Side-chain swaps in a minibinder against a Bacteroides MutS-like protein

The target is a Bacteroides protein containing a DNA mismatch repair MutS-like N-terminal domain, and the sequence used may be just one domain of it. The site comprises a β-strand, an adjacent helix and nearby loops. The 94-residue binder pairs its first strand with the target strand and lays its second helix alongside.

Target: MIELFDNLKNIYPDKIILLRIDNYYELYREDAKRASGVLHINALTRIVNDEDISVIRFHMQDLSRNLEKLVRGGLKVAIYDDKL

Starting binder: DGYYIFHLDPGEKSYRLKLEIKYPKNEEITKKIKKIIEEAKFDIEIITFKFSETTTYLYQELPKSDENLKKLLKFFKKLRELLSEYGISIIELI

In silico complex, binder last:
């Protein structure tokens, strides 16, 4: 999943990337740090391939509410879904 | 594999919603997506559609206001519900 996130950031470097993982959306790296202040959700640390990565996750039921906060905060958002 | 990317972007004077539907090159997928979108009856005025061999784009843009952001989020929700209803069919074609 981190590889997909990195590929999407290369395509959309100016956007916050949300990835769907099961019933949650996740944000990684600097996106998680930026979103933490806007959403008032603490970023957690996850170890991936021996690297500490900042992560925010929230349940898909909160997507509309959190999208509103991000966009009102002036952030461009891209949301990747392979299932709806 | 096929996938969807939704974009919700605050611009200088407007909010823009974009849906990208990505799929392997297939004319029948494009026709099916177009039919699904045309059969949807959205409350929001004029949606721009662009179709290519591997990608379908839907756009909606409204001037910045609290009311219009809520309209775009409502449209986003309806669009996700529509894709969920037909999502298996689209993914299976991919």
């Amino acid at each position: 999943m981190i590889e997909l996130f990195d590929n999407l950031k290369n395509i959309y470097p100016d956007k916050i990337i949300l990835l769907r993982i099961d019933n949650y959306y996740e944000l990684y790296r600097e996106d998680a740090k930026r979103a933490s202040g806007v959403l008032h959700i603490n970023a957690l640390t996850r170890i991936v391939n021996d690297e500490d990565i900042s992560v925010i996750r929230f349940h898909m039921q909160d997507l509309s509410r959190n999208l509103e906060k991000l966009v009102r905060g002036g952030l461009k958002v891209a949301i990747y879904d392979d299932k709806l | 594999d096929g996938y969807y990317i939704f974009h919700l972007d605050p611009g200088e004077k407007s909010y823009r919603l974009k849906l990208e539907i990505k799929y392997p090159k297939n004319e029948e997928i494009t026709k099916k997506i177009k039919k699904i979108i045309e059969e949807a009856k959205f409350d929001i005025e004029i949606i721009t559609f662009k179709f290519s061999e591997t990608t379908t784009y839907l756009y909606q843009e409204l001037p910045k206001s609290d009311e219009n952001l809520k309209k775009l989020l409502k449209f986003f929700k309806k669009l996700r519900e529509l894709l969920s209803e037909y999502g298996i069919s689209i993914i299976e074609l991919i």

All structures and effects described here come from computation, and none from measurement. Each mutant is made from, and compared with, the incumbent, meaning the best design so far. Swaps always refer to the binder.

1. L8R replaces a first-strand leucine that rests on target Val71 and shares a backbone hydrogen bond with Val77. The swap is expected to reduce affinity sharply. Arginine still touches Val71, but the binder shifts and loses its backbone bonds to target Val77 and Asp81. A charge on this nonpolar patch probably disrupts strand pairing.

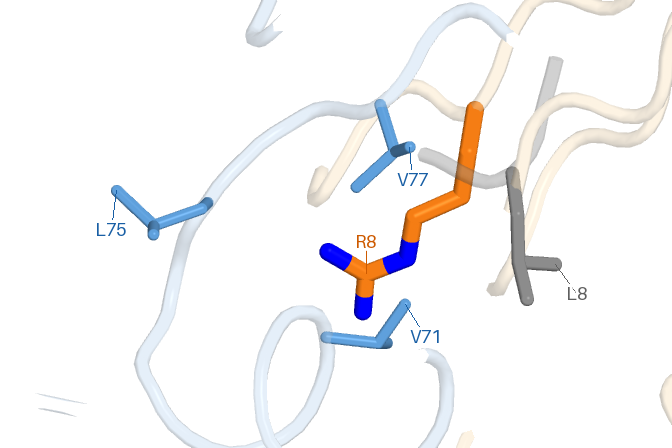
L8R with target Val71, Leu75 and Val77; in close-ups the old side chain is gray, the new one orange and target residues blue. Each close-up shows one of several predicted models, with close polar atoms joined by dashes; the text counts only contacts that most of the models share.

2. F6W enlarges a strand residue that meets target Ile79 through both backbone and side chain. It is predicted to be tolerated, with no real gain, and is not kept. Tryptophan preserves both contacts and hydrogen-bonds to target Asp81, so there seems to be room for either ring.

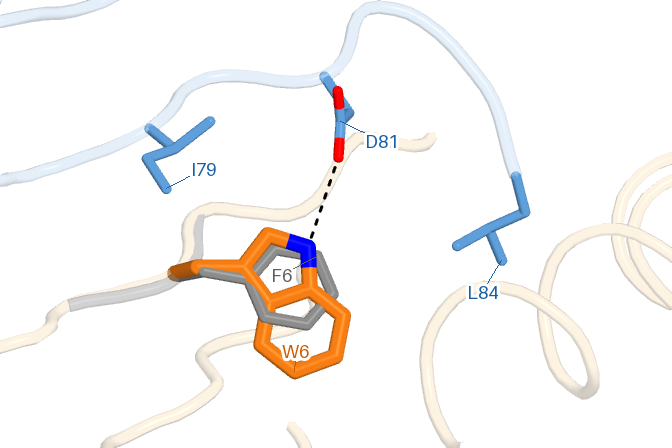
F6W with target Ile79, Asp81 and Leu84.

3. L8Q puts a neutral amide in place of the leucine against target Val71 and Val77. This mutant ranks far worse. The binder again moves and loses the same backbone bonds, suggesting that polarity, even without charge, suits this position poorly.

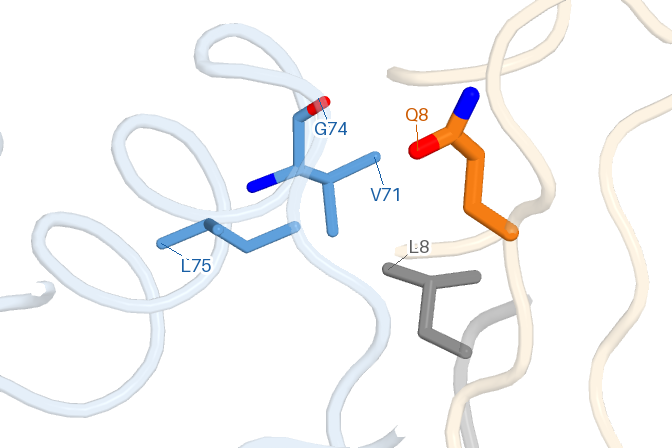
L8Q with target Val71, Gly74 and Leu75, the old binder overlaid on the new pose.

4. P10Y removes a proline nestled against target Val71, Gly74, Leu75 and Lys76. The predicted damage is large. Tyrosine hydrogen-bonds to the Gly74 backbone but gives up Val71 and Leu75. Proline's compact ring likely fits the loop more closely.

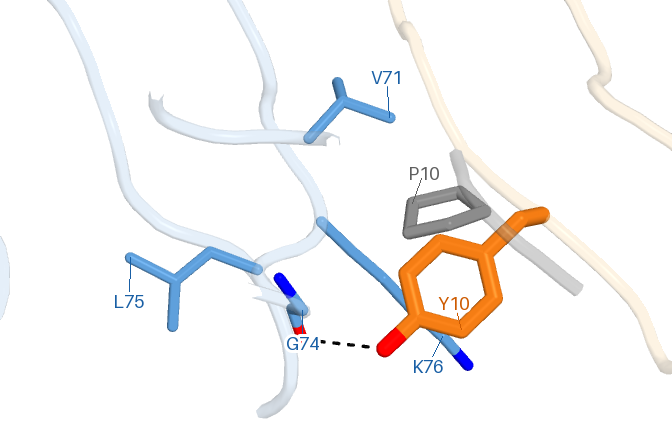
P10Y with target Val71, Gly74, Leu75 and Lys76.

5. P10D exchanges the same proline for a small acid near target Lys76. It is expected to hurt. Aspartate makes a backbone hydrogen bond to Lys76 but retains none of the packing, which a polar contact apparently cannot replace.

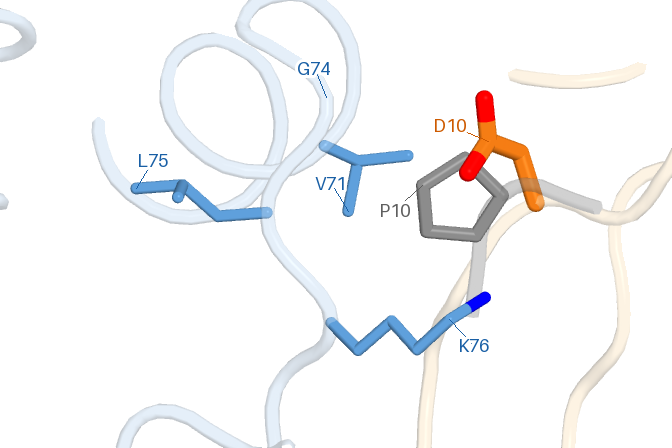
P10D with target Val71, Gly74, Leu75 and Lys76.

6. H7F alters a strand histidine that lies against target Tyr12 and Lys15 and hydrogen-bonds to the latter. The swap is expected to enhance affinity and is carried forward. Phenylalanine keeps both neighbors and adds target Ala78. Fuller nonpolar packing seems to outweigh the loss of hydrogen bonds to Lys15 and, from binder Glu20, to Tyr12.

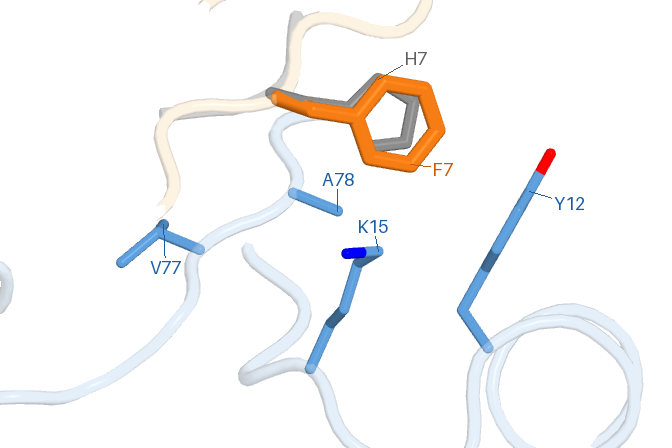
H7F with target Tyr12, Lys15, Val77 and Ala78.

7. In G2I+Y4M+K77E, binder Gly2 starts out grazing target Asp82 and Leu84, binder Tyr4 packs and hydrogen-bonds with target Asp81, and helical binder Lys77 brushes target Ser64. The mutant ranks better and becomes the incumbent. Isoleucine now leans on Leu84, methionine keeps only the backbone bond to Asp81, and glutamate remains peripheral. The added packing may help, but no swap can be credited alone.

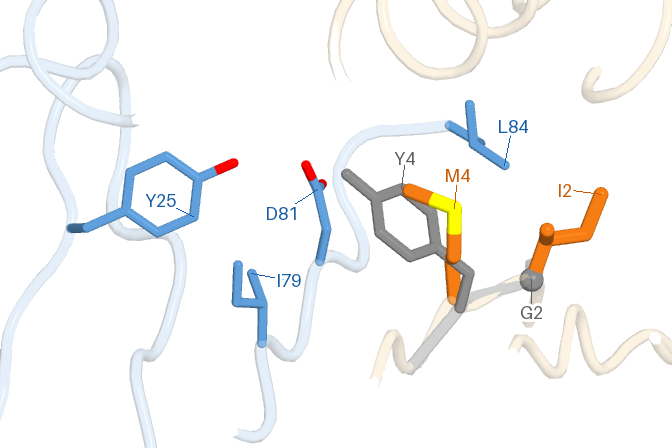
Y4M and G2I with target Tyr25, Ile79, Asp81 and Leu84.

8. L73F enlarges a helix residue seated on target Leu67 and Glu68. A large drop in affinity is predicted. The ring also reaches target Ser64, while binder Arg80 loses its hydrogen bond to target Tyr25 and binder Asp66 ends up near the like-charged target Glu68. The extra bulk probably unsettles the helix.

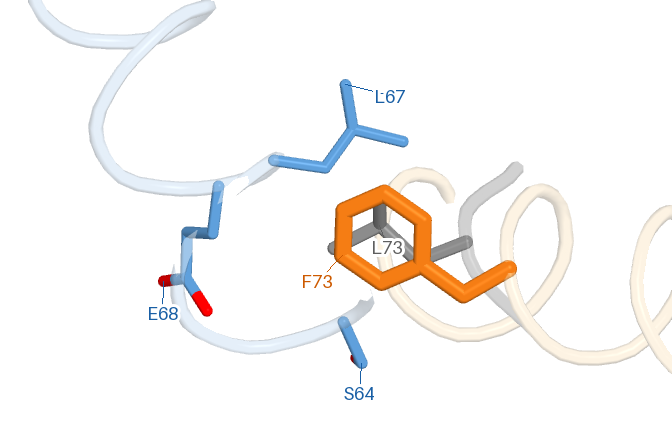
L73F with target Ser64, Leu67 and Glu68.

9. I2T+L8M+D66V+I91F changes binder Ile2 (on target Leu84), Leu8 (on target Leu67, Val71 and Val77), Asp66 (salt-bridged to target Arg72) and Ile91 (just reaching target Leu84). The combination is expected to hurt. Methionine preserves leucine's contacts and phenylalanine finds target Asp82 and Lys83, but threonine leaves Leu84 and valine cannot form the salt bridge. Either loss could contribute.

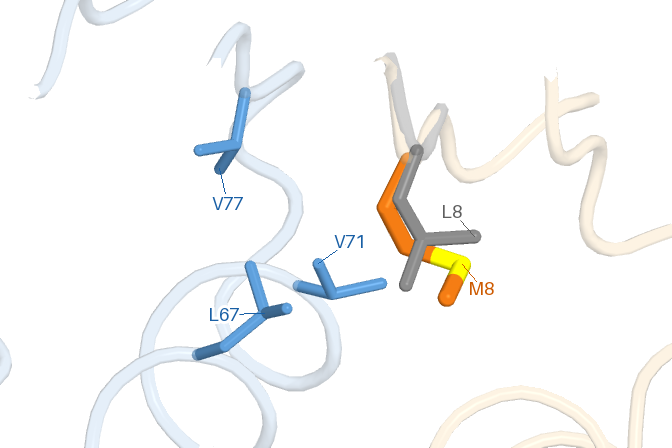
L8M with target Leu67, Val71 and Val77.

10. F7S+D9N+Y15H+L69A replaces binder Phe7 (on target Tyr12, Lys15 and Ala78), Asp9 (salt-bridged to target Lys15), Tyr15 (on target Val71) and Leu69 (on target Arg72). It ranks far worse. No reliable binding arrangement emerges, so new contacts cannot be read. Shrinking three packing residues while removing a charge plausibly strips away too much.

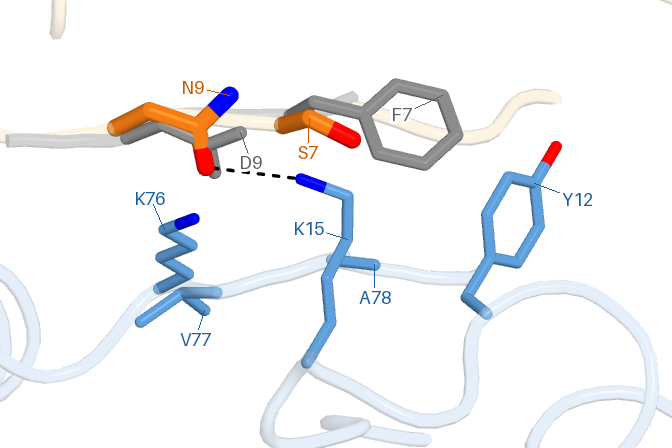
F7S and D9N with target Tyr12, Lys15, Lys76, Val77 and Ala78.

11. L83A shortens a helix leucine that contacts the target's terminal Leu84. This swap is expected to reduce affinity. Alanine scarcely reaches its partner, suggesting that this hydrophobic contact matters even at the edge of the site.

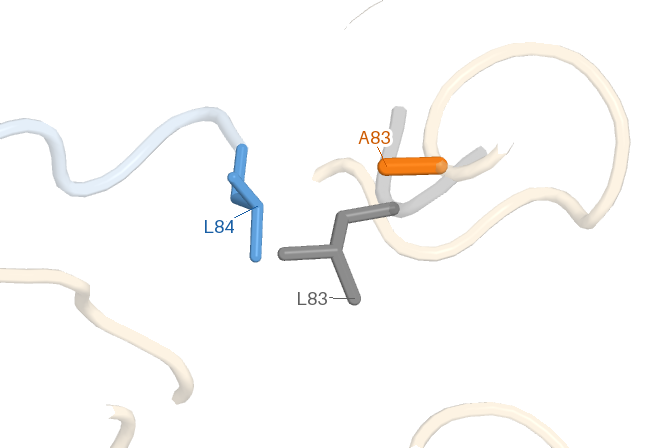
L83A with target Leu84.

12. Y3V+M4Y+D9E+Y86H alters binder Tyr3 (on target Tyr80 and Asp82), Met4 (backbone-bonded to target Asp81), Asp9 (paired with target Lys15) and Tyr86, which has no lasting target contact. The set is predicted to be advantageous and forms the new incumbent. Valine keeps Tyr80, the restored tyrosine covers target Asp81 and Leu84, glutamate maintains the salt bridge, and histidine stays off the interface. Binder Glu77 also gains a hydrogen bond to target Ser64. Better packing may be responsible, though the contributions cannot be separated.

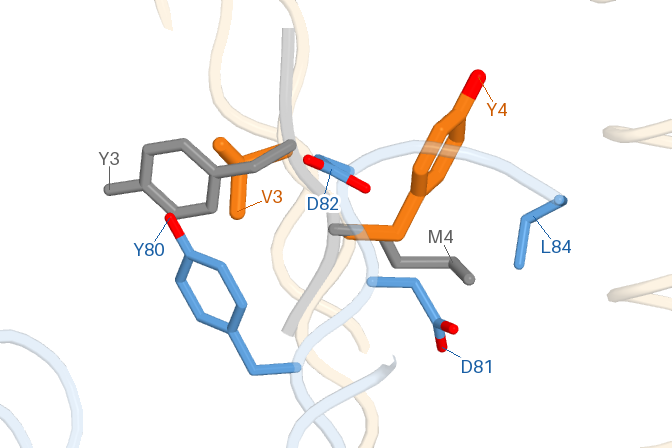
M4Y and Y3V with target Tyr80, Asp81, Asp82 and Leu84.

13. F7I+E9Q+P10L+E77M replaces binder Phe7 (on target Tyr12, Lys15 and Ala78), Glu9 (salt-bridged to target Lys15), Pro10 (in the loop around target Gly74) and Glu77 (hydrogen-bonded to target Ser64). Predicted affinity falls steeply. Isoleucine keeps the ring's partners, but the salt bridge and hydrogen bond disappear, and leucine only skims the loop. Several losses probably add up.

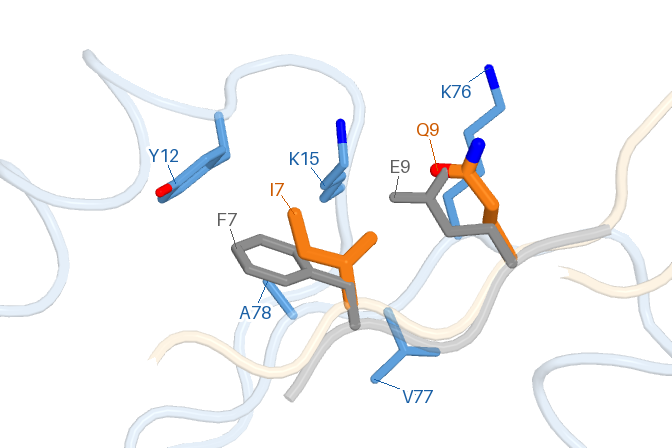
F7I and E9Q with target Tyr12, Lys15, Lys76, Val77 and Ala78.

14. Y4K substitutes a positive side chain for the tyrosine covering target Asp81 and Leu84. The swap is predicted to be severely damaging. Lysine retains the backbone bond and the Leu84 contact, but neither packs on Asp81 nor forms a salt bridge. Methionine also lacked that packing in an earlier incumbent, so the contacts do not explain the size of the drop.

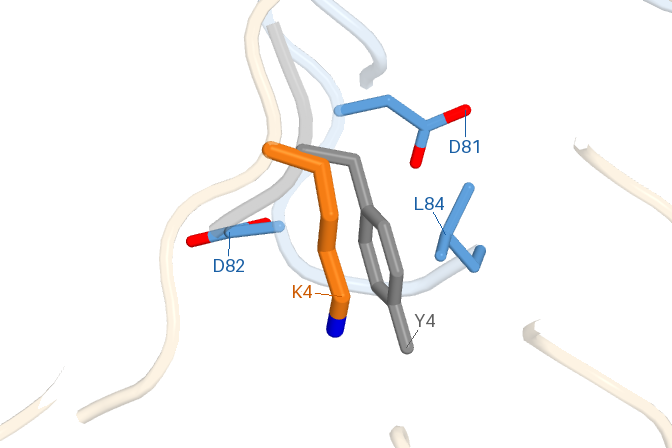
Y4K with target Asp81, Asp82 and Leu84.

15. Y4V+I5V+E9W+L73H changes binder Tyr4 (on target Asp81 and Leu84), Ile5 (on target Tyr80), Glu9 (paired with target Lys15) and Leu73 (on target Leu67 and Glu68). The mutant ranks far worse. Its placement is too uncertain to show contacts; disturbing strand and helix together may be the cause.

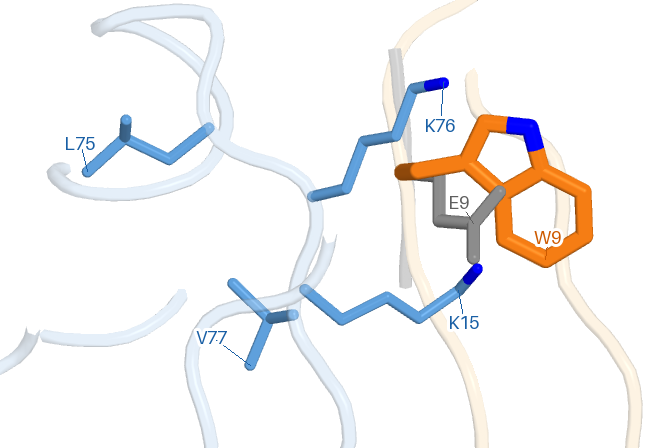
E9W with target Lys15, Leu75, Lys76 and Val77.

16. Y4H+K70Q+R80H+S84W replaces binder Tyr4 (on target Asp81 and Leu84), Lys70 (salt-bridged to target Glu68), Arg80 (bonded to target Tyr25 and Asp81) and Ser84 (hydrogen-bonded to the target Leu84 backbone). These swaps are expected to hurt. Both salt bridges become hydrogen bonds, and binder His4 lacks the backbone bond to Asp81. Tryptophan's new packing on target Arg20, Asp81 and Lys83 apparently does not compensate.

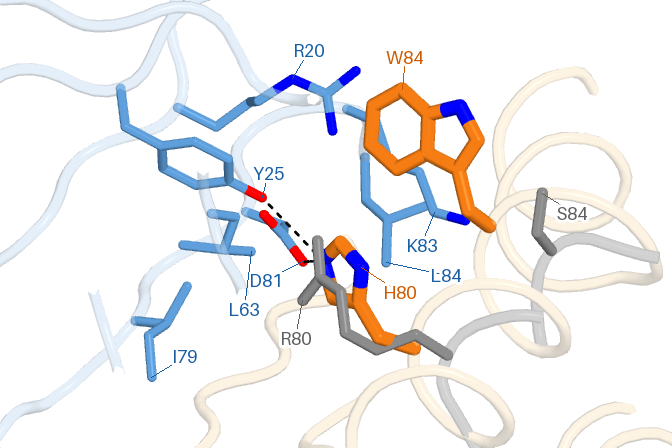
R80H and S84W with target Arg20, Tyr25, Leu63, Ile79, Asp81, Lys83 and Leu84.

The best design overall is mutant 12, which carries G2I+Y3V+H7F+D9E+K77E+Y86H relative to the start. It ranks far better than the starting binder, and its interface is predicted with confidence.

Final binder: DIVYIFFLEPGEKSYRLKLEIKYPKNEEITKKIKKIIEEAKFDIEIITFKFSETTTYLYQELPKSDENLKKLLKFFEKLRELLSEHGISIIELI

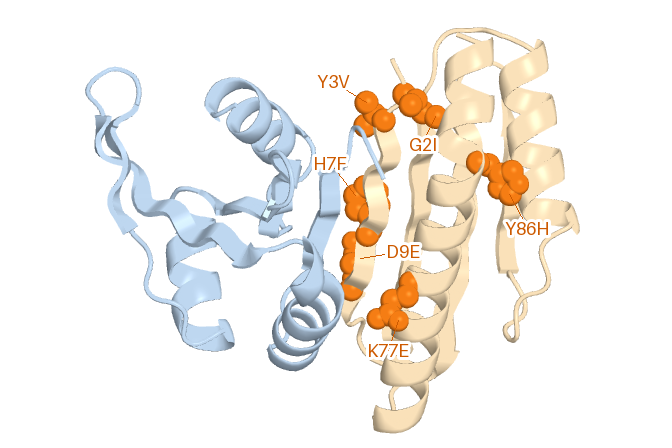
The whole final complex, with the target pale blue, the binder pale orange and side chains that differ from the start as orange spheres.

For this target, the predictions favor an intact strand pairing, with binder positions 4, 6 and 8 backbone-bonded to target Asp81, Ile79 and Val77. Along that strand, they favor tyrosine over lysine at 4, either phenylalanine or tryptophan at 6, phenylalanine against target Tyr12 and Ala78 at 7, leucine against target Val71 at 8, and proline at 10. On the binder helix, leucine is preferred to a bulkier ring at 73 and to alanine at 83.

Salt bridges from binder positions 9, 66, 70 and 80 to target Lys15, Arg72, Glu68 and Asp81 appear worth keeping, although these positions were only changed alongside others. The predictions argue against polar side chains at 8, replacing the proline, crowding the helix, and trading close nonpolar packing for an isolated hydrogen bond.